Scientist: The target is a BLUF domain-containing protein from Halochromatium glycolicum: MMIDLIALLYLSSAADSLTEGDLNDILQSSRTNNRQNGITGVLCSGGGHFIQVLEGPQREVLKSYLCILDDRRHKDCQLIGITPLRNRVFKDWAMGHVDVAPERMLERRKSLIDCLYDQHASNGPELIQIMQSLIQGSTR
The starting design is a nanobody, numbered sequentially along its chain: QVQLQESGGGLVQAGGSLRLSCAASGSDLSDGVMGWYRQAPGKQREFVAISFLDFKRYAGSVKGRFTISRDNAKNTVYLQMNSLEPEDTAVYYCNVYHNGEDYWGQGTQVTVSA
How does it sit?

Colleague: All the structures and binding outcomes here are computational estimates, and none has been measured. The binder lies mainly against a target helix. Its V33, I50 and F52 cover a hydrophobic patch around target L62 and L66, F55 rests on target I6 and I82, and framework F47 meets target D4 and Q58. Binder R57 hydrogen bonds to target Q58 and the backbone of D4 and L5. In CDR3, N95 hydrogen bonds to target R59, Y97 lies against target K63 and L66, and D102 forms salt bridges with target R59 and K63.

Scientist: With that as the incumbent, the best design so far, what does N95R+Y97V do?

Colleague: Predicted affinity is far lower. No reliable pose emerges, so the new contacts are unknown. Arginine replaces the hydrogen-bond partner of target R59 with a like charge, and valine removes the ring lying on target K63 and L66. Either could be responsible.

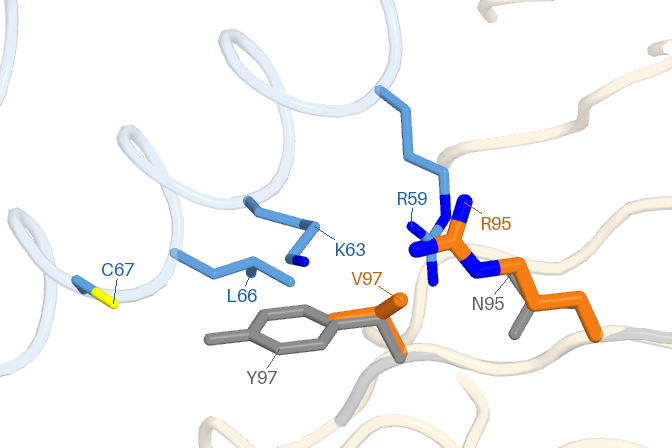
N95R+Y97V overlaid on the incumbent's pose near target R59, K63, L66 and C67, with old side chains gray, new ones orange and target residues blue. In every panel, a dashed line is a polar contact in that particular model; only those that persist from model to model count as bonds in the text.

Scientist: What about I50Y, in CDR2?

Colleague: By the model, that design is much less likely to bind. Isoleucine fits against target Q58 and L62, whereas tyrosine yields no dependable pose. I infer that its long, rigid side chain needs more room than this spot offers.

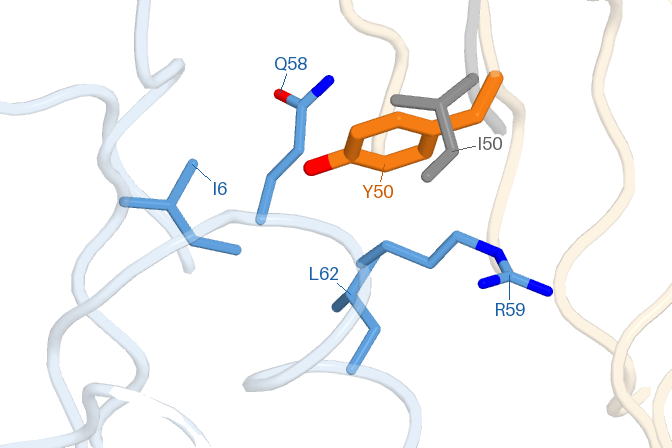
I50Y overlaid on the incumbent's pose beside target I6, Q58, R59 and L62.

Scientist: And F52L, further along that loop?

Colleague: It lowers predicted affinity. Phenylalanine spans target L62, Y65, L66 and I82, but leucine reaches only L62. Binder I50 picks up target R59 and binder F55 picks up target L62, apparently without compensating. Leucine is still hydrophobic, so the ring's breadth is probably what is missed.

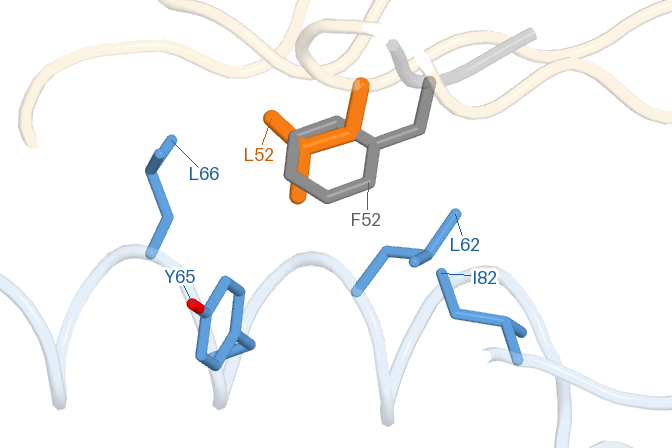
F52L with target L62, Y65, L66 and I82.

Scientist: How does Y97F+G100R fare in CDR3?

Colleague: Predicted affinity is higher, and this becomes the incumbent. F97 keeps the tyrosine's contacts with target K63 and L66 and adds C67. R100 also leans on target C67, where glycine had no lasting contact, and binder F55 now meets target L62. Covering more of the helix plausibly helps, though neither substitution can take the credit alone.

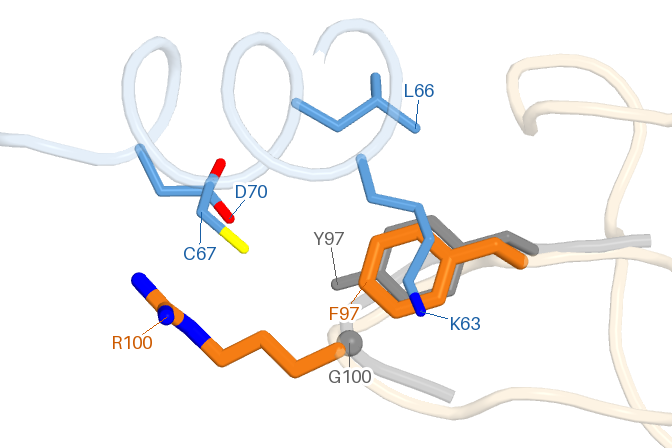
Y97F+G100R with target K63, L66, C67 and D70.

Scientist: What happens with G32E, in CDR1?

Colleague: The model makes it less likely to bind. Glutamate only grazes target L66, as glycine does, while binder N95 loses its hydrogen bond to target R59. A charge beside a leucine offers little, and the side chain may shift the neighbouring loops, but the local contacts don't establish a cause.

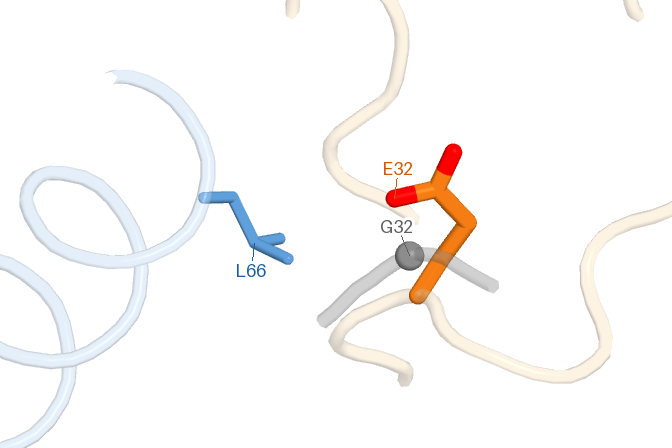
G32E near target L66.

Scientist: Suppose CDR2 carries F52L+F55Y?

Colleague: That gives lower predicted affinity than the incumbent. L52 touches target L62 and L66 but gives up Y65. Y55 stays on target L62 and I82 and adds a hydrogen bond to Q58, while binder R57 loses its bond to the target D4 backbone. Since F52L is unfavourable alone, it may account for the drop, leaving the effect of Y55 unclear.

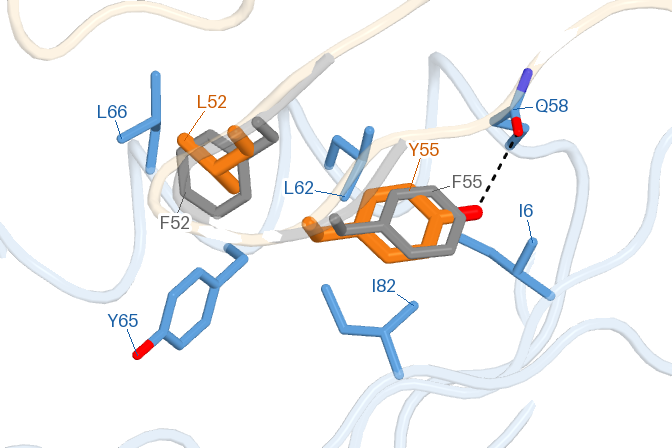
F52L+F55Y with target I6, Q58, L62, Y65, L66 and I82.

Scientist: And D31W+D102G?

Colleague: Predicted affinity falls steeply, and the model cannot place the binder with confidence. Binder D31 only brushes target L66, whereas D102 pairs with target R59 and K63, which glycine cannot do. I suspect the lost salt bridges, although the bulky tryptophan could also interfere.

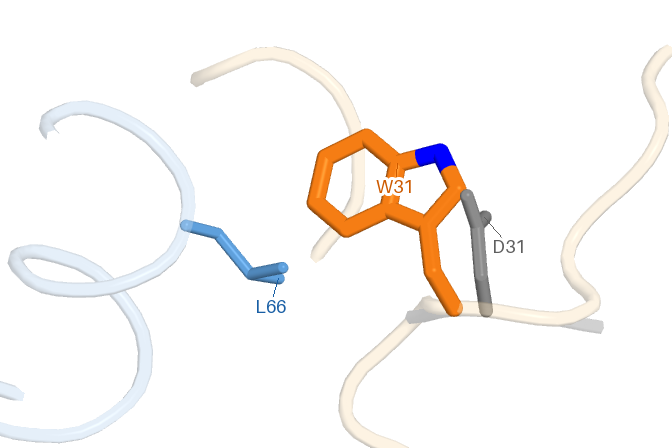
D31W overlaid on the incumbent's pose near target L66.

Scientist: Where does G32S+F97A come out?

Colleague: Below the incumbent in predicted affinity. Alanine keeps contact with target K63 but cannot reach L66 or C67, and serine loses glycine's faint touch on target L66. Removing the ring is the larger change at the interface and the likelier cause, but the substitutions aren't separated.

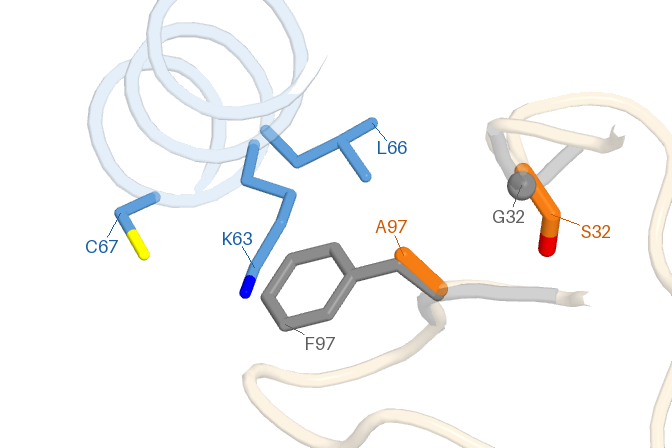
G32S+F97A with target K63, L66 and C67.

Scientist: What does R100K do?

Colleague: Predicted affinity is about the same, so arginine stays. Arginine rests against target C67, while lysine merely skims C67 and D70. Both are long and positively charged, and the exact fit at this edge seems to matter little.

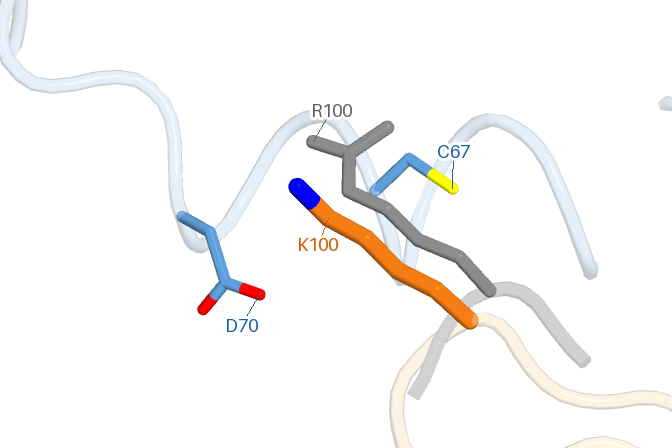
R100K with target C67 and D70.

Scientist: And F52Y?

Colleague: By the model, it is about as likely to bind, and F52 is retained. Tyrosine covers target L62, Y65 and L66 just as phenylalanine does in the incumbent. Together with the leucine results, that suggests the ring matters and a hydroxyl is simply tolerated.

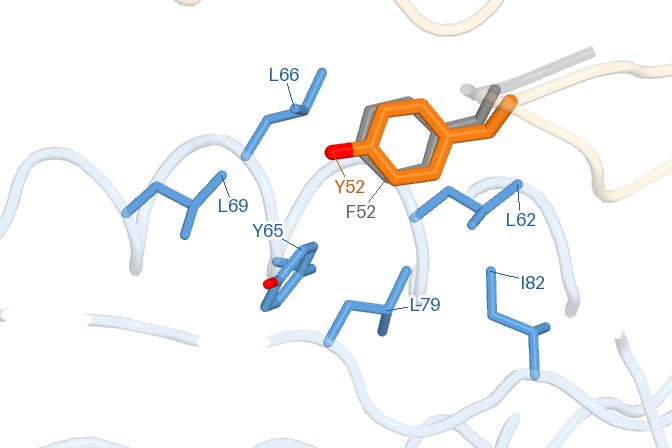
F52Y with target L62, Y65, L66, L69, L79 and I82.

Scientist: Back in CDR3, how about F97N?

Colleague: Predicted affinity is much lower, with no trustworthy pose. Phenylalanine lies across target K63, L66 and C67, and a small polar amide probably suits that largely nonpolar surface poorly. Even the alanine design keeps a pose, so lost size may not be the whole explanation.

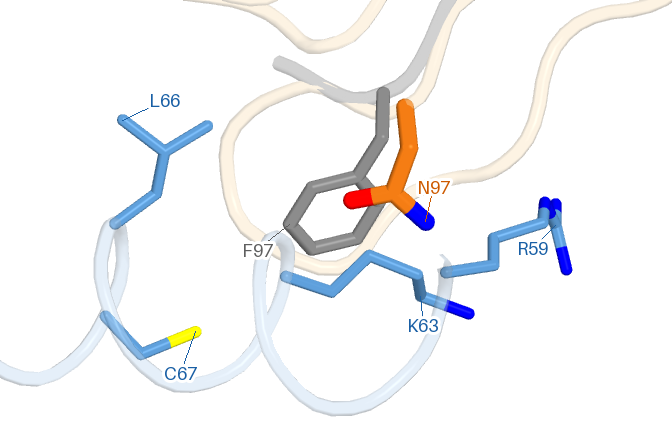
F97N overlaid on the incumbent's pose near target R59, K63, L66 and C67.

Scientist: What about F97D at the same position?

Colleague: It is far less likely to bind than the incumbent, by the model, and again has no settled pose. Aspartate might seem a natural partner for target K63, but the ring also covers target L66 and C67. Putting a charge there probably costs more in shed water than it recovers.

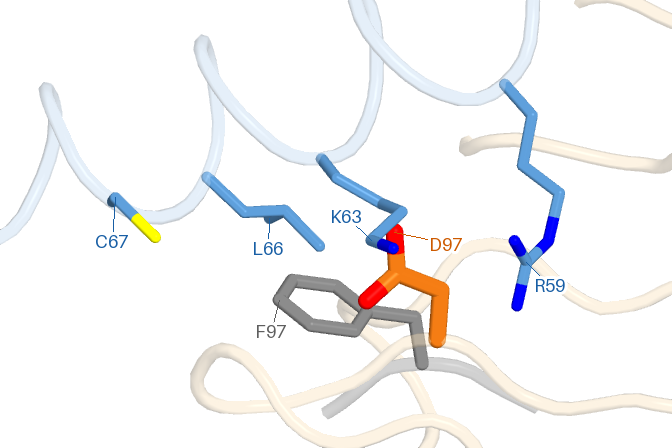
F97D overlaid on the incumbent's pose near target R59, K63, L66 and C67.

Scientist: What comes of R57N, in CDR2?

Colleague: Predicted affinity rises, making this the incumbent, with Y97F+G100R carried along. Asparagine keeps the hydrogen bond to target Q58 but gives up arginine's contact with target D4 and its bonds to the D4 and L5 backbone. Those losses don't explain a gain. Perhaps a short, neutral side chain is easier to accommodate than a long, charged one.

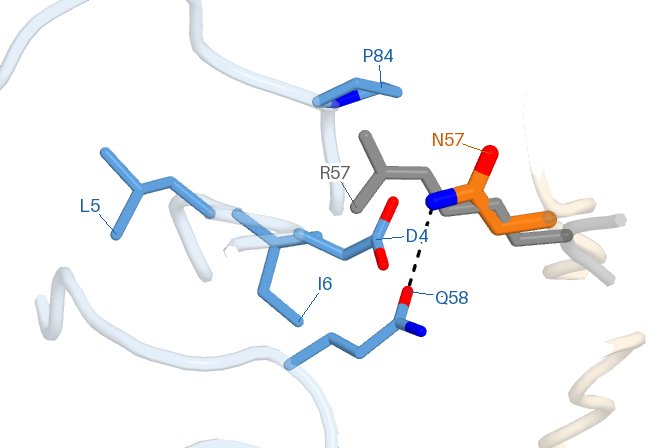
R57N with target D4, L5, I6, Q58 and P84.

Scientist: How does D31K compare?

Colleague: There is little change in predicted affinity, and D31 remains. Aspartate and lysine both have only a glancing contact with target L66. Indifference to a charge reversal suggests that this position faces mostly solvent.

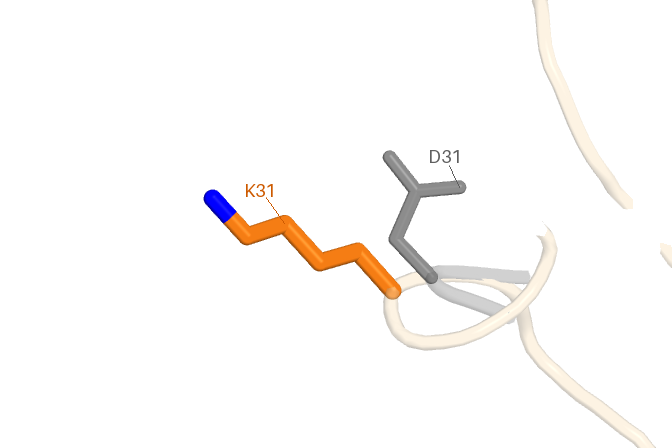
D31K, with no target residue near enough to be drawn.

Scientist: And G32A+F97Y?

Colleague: It is roughly level in predicted affinity, so the incumbent stands. Tyrosine contacts target K63 and L66 but not C67, alanine has no persistent target contact, and binder F55 comes away from target L62. Either ring seems acceptable at 97. That hints that R100 contributes to the earlier gain, though G32A clouds the comparison.

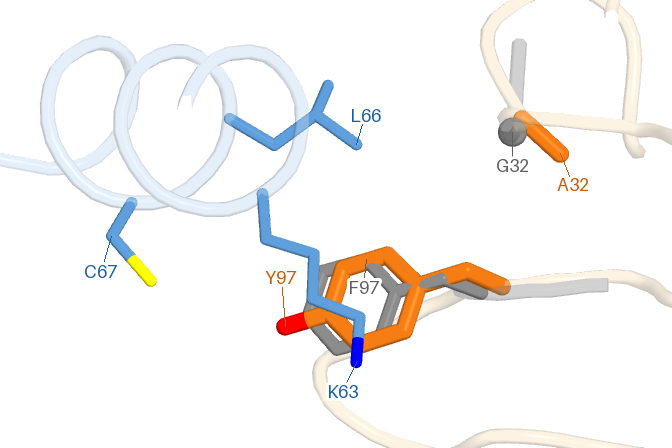
G32A+F97Y with target K63, L66 and C67.

Scientist: What does D102Y give?

Colleague: A large drop in predicted affinity, and no credible pose. Tyrosine cannot replace aspartate's salt bridges to target R59 and K63, and it adds bulk. The design with glycine here also fares very poorly, so the missing negative charge is the simplest shared explanation.

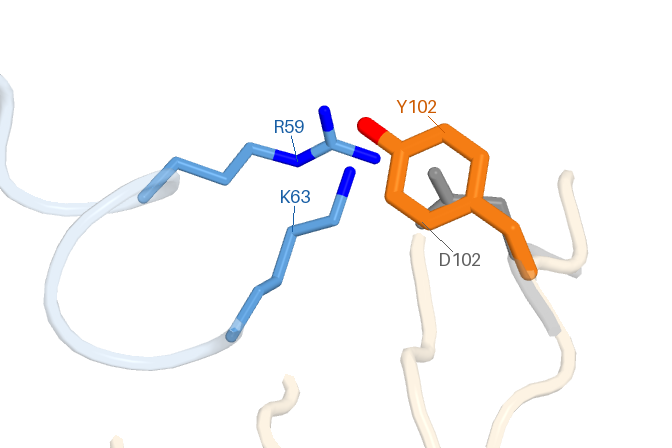
D102Y overlaid on the incumbent's pose near target R59 and K63.

Scientist: Which design is best overall?

Colleague: The one carrying R57N+Y97F+G100R. Its predicted affinity is higher than that of the starting design, and its modelled interface is moderately confident.
Its sequence is: QVQLQESGGGLVQAGGSLRLSCAASGSDLSDGVMGWYRQAPGKQREFVAISFLDFKNYAGSVKGRFTISRDNAKNTVYLQMNSLEPEDTAVYYCNVFHNREDYWGQGTQVTVSA

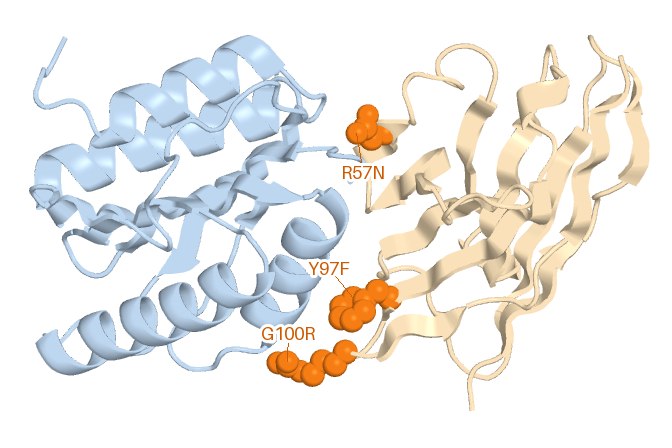
The whole final complex, with the target pale blue, the binder pale orange and the side chains that differ from the start as orange spheres.

Scientist: So what does this target want from a binder?

Colleague: The predictions favour hydrophobic cover over target L62, Y65, L66 and I82, with polar partners alongside. On the binder, that means an aromatic ring at 52 and 97, either phenylalanine or tyrosine, and isoleucine rather than tyrosine at 50. V33, F47 and F55 complete the modelled surface, though none is varied alone.

They also favour aspartate at 102, facing target R59 and K63, and asparagine over arginine at 57, facing target Q58. N95 supplies a hydrogen bond to target R59, but its own worth isn't isolated. Arginine and lysine do similarly at 100, as do aspartate and lysine at 31.

What the predictions argue against is shrinking the ring at 52, putting a small polar or acidic residue at 97, placing glutamate at 32, or giving up the negative charge at 102.